# Side-chain substitutions in an antibody Fv against the RGS14 RGS domain

This site on the RGS domain of mouse Regulator of G-protein signaling 14 poses a problem of mixed chemistry. Leucine and phenylalanine side chains lie among acidic, basic and amide groups, so a binder must cover nonpolar surface without burying polar groups unpaired.

Target sequence: SFERLLQDPRGLAYFTEFLKKEFSAENVTFWKACERFQQIPASDTKQLAQEAHNIYHEFLSSQALSPVNIDRQAWLSEEVLAQPRPDMFRAQQLQIFNLMKFDSYARFVKSPLYQECL

Starting Fv: VH: QVQLQQSGPRLVRPSQTLSLTCAISGDSVSSSSSMWSWIRQSPSRGLEWLGRTFYLPIWFDDYAVSVKSRITVNPDTSRNQFTLQLNSVTPEDTALYYCARARQGDDGAYFYFDYWGQGTLVTVSS VL: QSALTQPASVSGSPGQSITISCTGTSSDIGGYDDVSWYQQHPDKAPKVLLYEVSKRPSGVSSRFSGSKSGNTASLTISGLQAEDQADYHCSSYDGKEFFVFGGGTKLTVL

In silico complex, binder last:
Amino acid sequence: SFERLLQDPRGLAYFTEFLKKEFSAENVTFWKACERFQQIPASDTKQLAQEAHNIYHEFLSSQALSPVNIDRQAWLSEEVLAQPRPDMFRAQQLQIFNLMKFDSYARFVKSPLYQECL
Amino acid sequence: QVQLQQSGPRLVRPSQTLSLTCAISGDSVSSSSSMWSWIRQSPSRGLEWLGRTFYLPIWFDDYAVSVKSRITVNPDTSRNQFTLQLNSVTPEDTALYYCARARQGDDGAYFYFDYWGQGTLVTVSS
Amino acid sequence: QSALTQPASVSGSPGQSITISCTGTSSDIGGYDDVSWYQQHPDKAPKVLLYEVSKRPSGVSSRFSGSKSGNTASLTISGLQAEDQADYHCSSYDGKEFFVFGGGTKLTVL
């Protein structure tokens, strides 16, 4: 399953290579960054602020370096960076997870890279 | 049976915005098995895919690199339609514009354009 | 410029078989089993003939068949009929551009 693929380091590596071929590796990179972010303790306000800033400006701002395809309704304003929480990106992460699951993963399981991974 | 009916102006001046509408009957614009695209055709470039919108279970869009900075494709669930907006047009945007539905094939991995609108010839001219 | 290369024109006589080629790269035809073919009569919208290289939608004649080898896909029309005179377009998924088309092939039935 896709959920199992993302939990398996070998599977994740193959899927990441597939997304690079589709010029959409930002999706899985964003997903992984959000996984690591939610592990930051809520009491570690300095690390939360730094990592929230990094994720926002890499993937989510209007001038993002590696923008992900996010529905406008789930778009975050820069003001959320002032009071970051470990779960602040959960909605955006779920949107990108669903996009990958129903689009990229469907092609991946038909690909030669998937056969090499098995 | 699915039908796609296009409407919109046929003459647009350079630098203005081209806007077209595609009304859907026989399917829902929010169907999770369908993707809604705009495709144009010109003698010099042939068929050219421009972009799509689709529901899964939020709205996503994808745009061709050549027009990404100028294009928006919007769904309208209340009217069961979707629109094309192409900003800052030039005479090179003169083309026959089609809306089309993309459906998943048997294996669910790939899509093909099974229903097309009637086409709208849009001329961009002073 | 079209991402996929098709001959500009082909011709055949009624009853014969003809083949139209569609050549891309490893990023499209070579990388995905997602070639589609569309028939377009004058002043009409395209109509899908084949998808996923060789599959026919319901209602499309078995005279239309498809295949691919490497970066080249082929549409074969057997038992050529006057009504087959039309433009034919191929398409493929492309990892960067999503969907790409060939320049089209005009089929003349002599």

All structures and binding effects described here are computed, not measured. Numbering is sequential along each chain. Binder residues are marked heavy-chain or light-chain, and unmarked residues belong to the target. Each mutant is built on and compared with the reference, the best design so far.

## The light-chain contacts and the CDR-H2 edge

The first mutant combines light-chain Y93→F and K96→R in CDR-L3. The original tyrosine lies against R107 and hydrogen-bonds to it, while the lysine rests on F23. Predicted binding is better than that of the starting Fv, and this mutant becomes the reference. Both new residues keep their packing partners, the hydrogen bond disappears, and the heavy chain gains contacts with N98 and F102. Neither substitution can be credited alone.

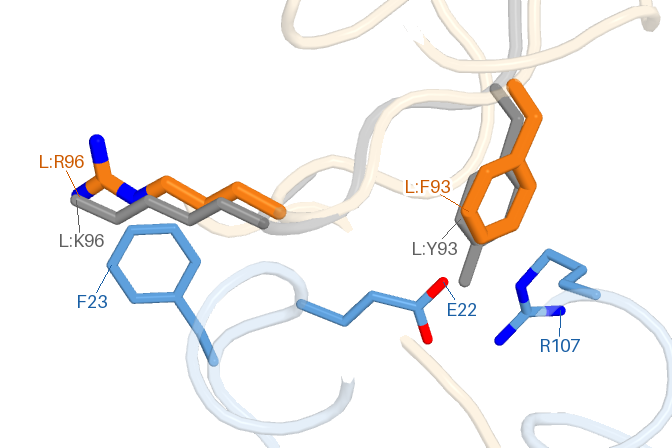
Light-chain Y93→F and K96→R near E22, F23 and R107, with old side chains gray, new ones orange and target residues blue. The close-ups each come from a single predicted structure, whose polar contacts are dashed; the text goes by what most predictions agree on, which may be fewer bonds.

Heavy-chain I58→H changes a CDR-H2 residue touching D71 and Q95, while light-chain Y32→R replaces a CDR-L1 tyrosine that hydrogen-bonds to E22 and leans on R107. With both, the modelled complex seems far more loosely bound, and the reference stands. No reliable binding geometry emerges. Repulsion between the new arginine and R107 is plausible, but the histidine may also contribute.

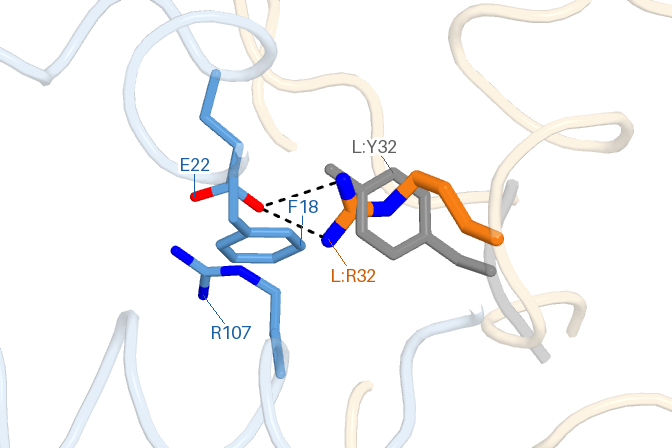
Light-chain Y32→R with target F18, E22 and R107.

Heavy-chain S32→T (CDR-H1) and I58→V come together with light-chain D33→E (CDR-L1) and G95→A (CDR-L3). The serine grazes F102, the isoleucine meets D71 and Q95, the aspartate has no stable target partner, and the glycine brushes E22. The set is predicted to make a tighter binder and is carried forward. Valine keeps the isoleucine's partners and alanine settles against E22, while threonine and glutamate make no lasting contact. Heavy-chain L56 leaves N98. A better fit of the valine or alanine may explain the gain.

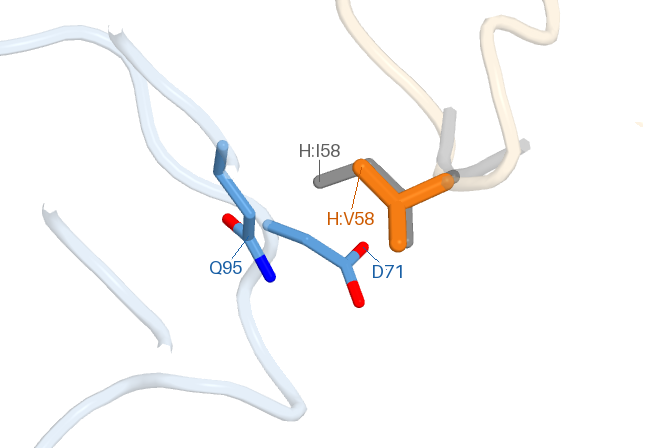
Heavy-chain I58→V with target D71 and Q95.

## CDR-L3 and CDR-H3 around R107

Heavy-chain R103→S, at a CDR-H3 position without persistent target contact, accompanies light-chain F93→Y, A95→F and R96→K, where the old residues touch R107, E22 and F23, respectively. Together they greatly weaken the computed association and are dropped. Tyrosine restores the R107 hydrogen bond, phenylalanine spans E22 and F23, lysine only skims F23, and serine has no steady partner. Contact with K110 shifts from heavy-chain D107 to its loop neighbors. The bulky phenylalanine may displace the loops, or the lost heavy-chain arginine may have supported CDR-H3.

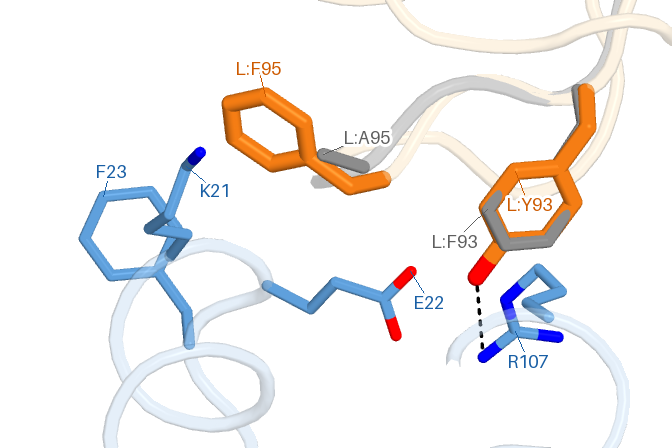
Light-chain A95→F and F93→Y with target K21, E22, F23 and R107.

In CDR-H3, heavy-chain Q104→P and Y110→L replace a glutamine with no regular target contact and a tyrosine lying on R107. Predicted binding is on par with that of the reference, which is retained. Leucine reaches A106, R107 and K110, while proline does not engage the target. Among other shifts, heavy-chain D107 loses K110 and heavy-chain A109 loses A106, so gains and losses may cancel.

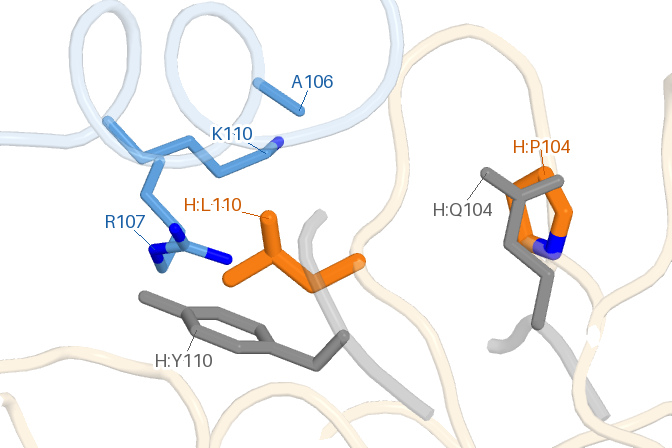
Heavy-chain Y110→L and Q104→P with target A106, R107 and K110.

## CDR-H2 between D71 and F102

Heavy-chain V58→S puts a small hydroxyl-bearing residue where valine meets D71 and Q95. The modelled complex seems more tightly bound, and this mutant becomes the reference. Serine keeps both partners, and neighboring heavy-chain W59 gains a backbone hydrogen bond to D71. A small polar side chain probably suits the carboxylate and amide here and lets the backbone approach.

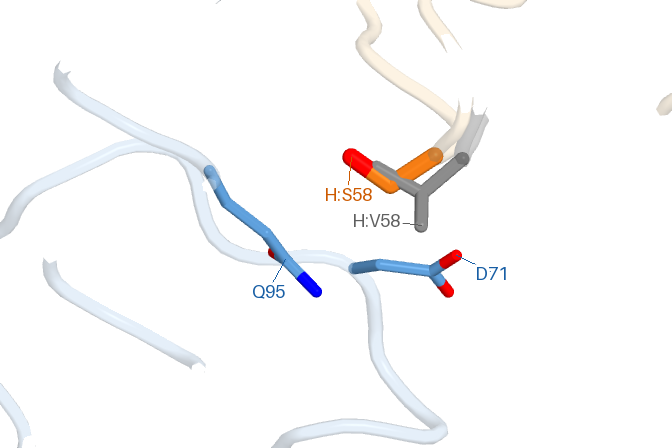
Heavy-chain V58→S with target D71 and Q95.

Heavy-chain L56→V and F60→I alter a leucine resting on F102 and a phenylalanine spanning N69, Q95 and L99. The pair is expected to make a looser binder and is not kept. Valine still meets F102, but isoleucine reaches only L99. Despite some new contacts elsewhere, heavy-chain F54 leaves L99 and heavy-chain R52 loses its salt bridge to D103. The smaller, β-branched residues may cover this patch less well.

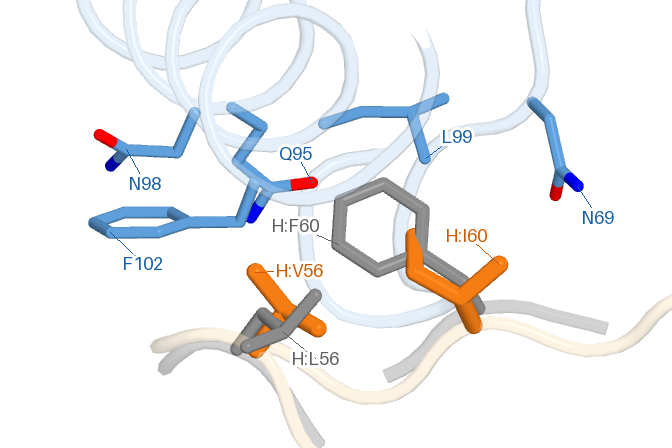
Heavy-chain F60→I and L56→V with target N69, Q95, N98, L99 and F102.

## The basic residues R107 and K110

Light-chain F93→Y alone returns a hydroxyl to the ring lying against R107. It leaves the computed association essentially unaltered, and the reference keeps phenylalanine. The hydrogen bond to R107 reappears, perhaps only repaying the cost of removing water from the partners. This suggests that the first mutant owes more to light-chain K96→R, although that substitution is not tested alone.

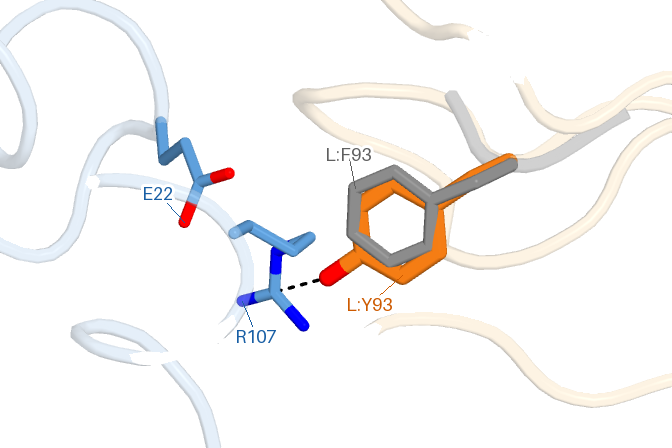
Light-chain F93→Y with target E22 and R107.

Heavy-chain D107→Q neutralizes and lengthens a CDR-H3 residue that touches K110 and, in the starting Fv, forms a salt bridge with it. Predicted binding is far worse than that of the reference, so aspartate stays. Glutamine hardly reaches K110. Lost charge attraction is the likely cause, even though the reference shows no steady salt bridge there.

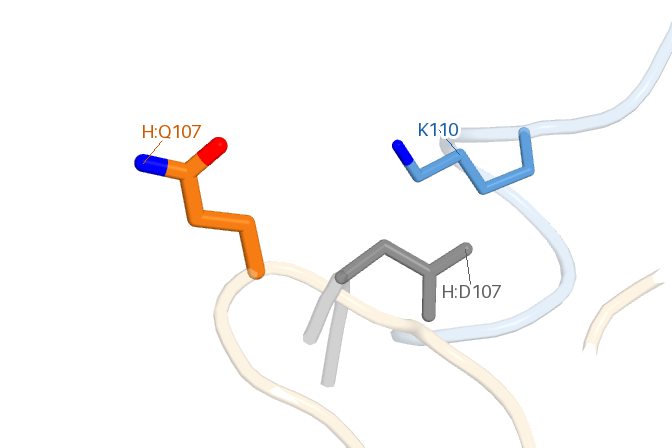
Heavy-chain D107→Q with target K110.

## The margins at N98 and E22

Heavy-chain P57→E replaces a CDR-H2 proline that only brushes N98. The modelled complex seems about as tightly bound, and the reference is unchanged. Glutamate likewise grazes N98, suggesting a peripheral position. Elsewhere, a hydrogen bond from heavy-chain D62 to N69 may offset loss of the salt bridge to D103.

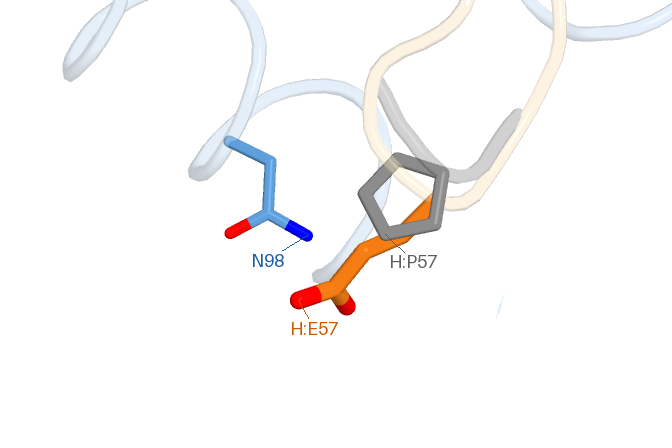
Heavy-chain P57→E with target N98.

Light-chain A95→Y introduces a large ring where a methyl group meets E22. It is predicted to make a much looser binder, and alanine is retained. Tyrosine touches both E22 and F23, but light-chain R96 loses F23 and heavy-chain A109 loses A106. The ring probably crowds out better interactions, consistent with the earlier mutant carrying phenylalanine here.

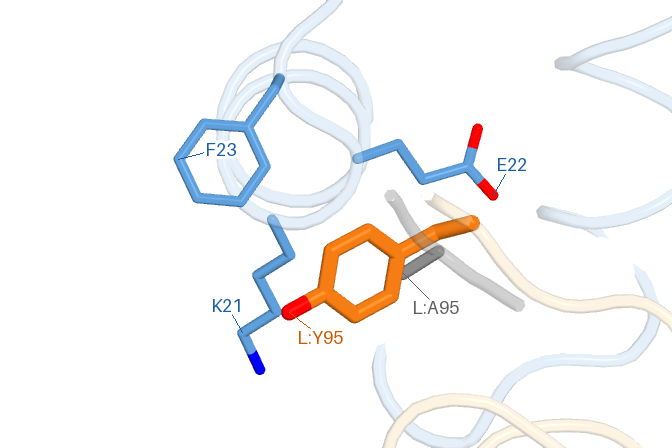
Light-chain A95→Y with target K21, E22 and F23.

## CDR-H2 along Q95 and L99

Heavy-chain L56→Y enlarges the residue on F102, while heavy-chain F60→L removes the ring covering N69, Q95 and L99. The pair sharply weakens the computed association and is discarded. Tyrosine touches N98 and F102, and leucine keeps N69 and L99 but misses Q95. As with the previous pair at these positions, heavy-chain F54 leaves L99 and the D103 salt bridge breaks. Loss of the phenylalanine is a plausible common cause, but neither mutant isolates it.

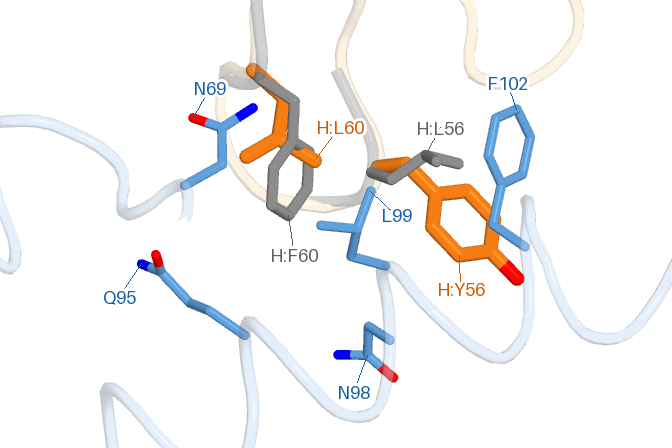
Heavy-chain F60→L and L56→Y with target N69, Q95, N98, L99 and F102.

Heavy-chain S58→N exchanges the hydroxyl beside D71 and Q95 for an amide. Predicted binding is worse than that of the reference, which keeps serine. Asparagine retains both partners, and the heavy chain even gains hydrogen bonds to N69 and R72. The contacts do not explain the decline, though a preference for small size would fit.

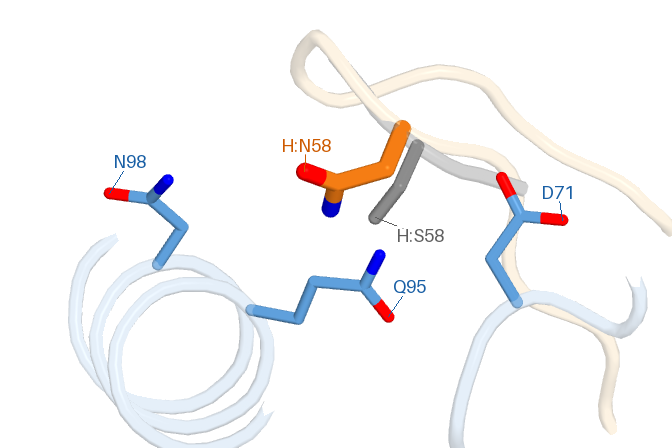
Heavy-chain S58→N with target D71, Q95 and N98.

## The junction of CDR-H3 and CDR-L3

Heavy-chain Y110→L joins light-chain F93→Y, A95→Y and R96→K. The old tyrosine and phenylalanine both touch R107, the alanine E22 and the arginine F23. The modelled complex seems more loosely bound, and the reference stands. Leucine spans A106, R107 and K110, light-chain Y93 hydrogen-bonds to R107, and light-chain Y95 covers E22 and F23. The lysine disengages, and heavy-chain D107 loses K110. Light-chain A95→Y, unfavorable alone, is the likeliest cause.

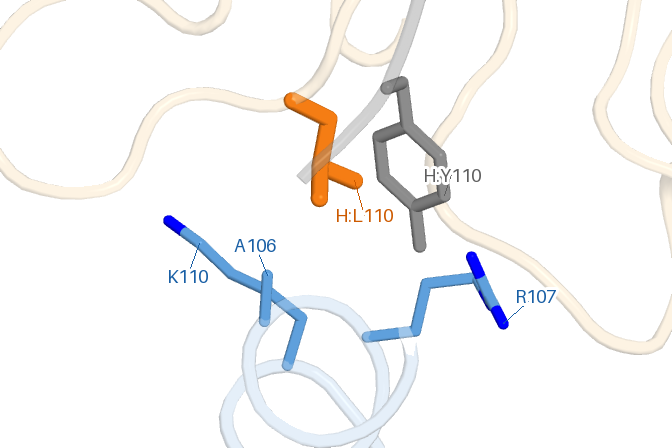
Heavy-chain Y110→L with target A106, R107 and K110.

## The interface as a whole

The best design carries heavy-chain S32→T and I58→S with light-chain D33→E, Y93→F, G95→A and K96→R. It is predicted to bind far better than the starting Fv, and its interface is modelled with confidence.

Final Fv: VH: QVQLQQSGPRLVRPSQTLSLTCAISGDSVSSTSSMWSWIRQSPSRGLEWLGRTFYLPSWFDDYAVSVKSRITVNPDTSRNQFTLQLNSVTPEDTALYYCARARQGDDGAYFYFDYWGQGTLVTVSS VL: QSALTQPASVSGSPGQSITISCTGTSSDIGGYEDVSWYQQHPDKAPKVLLYEVSKRPSGVSSRFSGSKSGNTASLTISGLQAEDQADYHCSSFDAREFFVFGGGTKLTVL

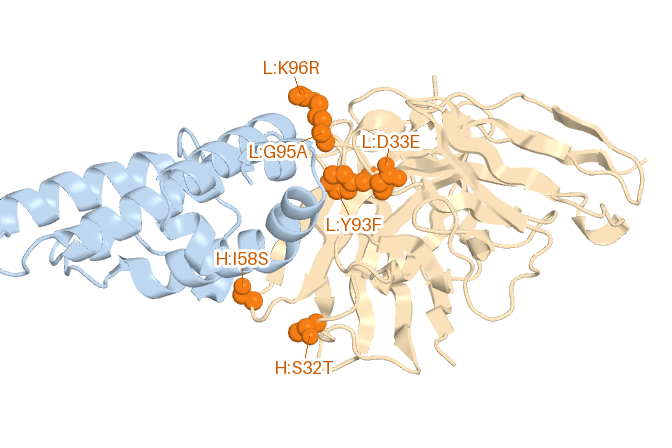
The final complex, with the target pale blue, the binder pale orange and side chains that differ from the start as orange spheres.

The predictions favor a hydrophobic CDR-H2 surface, formed by heavy-chain F54, L56 and F60, over L99 and F102. Around it, heavy-chain R52 pairs with D103, and heavy-chain W59 and D61 make backbone hydrogen bonds to D71 and N69. Heavy-chain position 58 does best with a small polar serine, and heavy-chain position 107 with an acidic residue facing K110. Heavy-chain A109 and Y110 cover A106 and R107.

On the light chain, the favored arrangement has tyrosine at position 32 bridging E22 and R107, either phenylalanine or tyrosine at 93, a small residue at 95, and arginine at 96 against F23. The predictions argue against a large ring at light-chain 95, a neutral amide at heavy-chain 107, joint replacement of heavy-chain L56 and F60 and, less certainly, arginine at light-chain 32. Added hydrogen bonds alone do not reliably improve computed binding.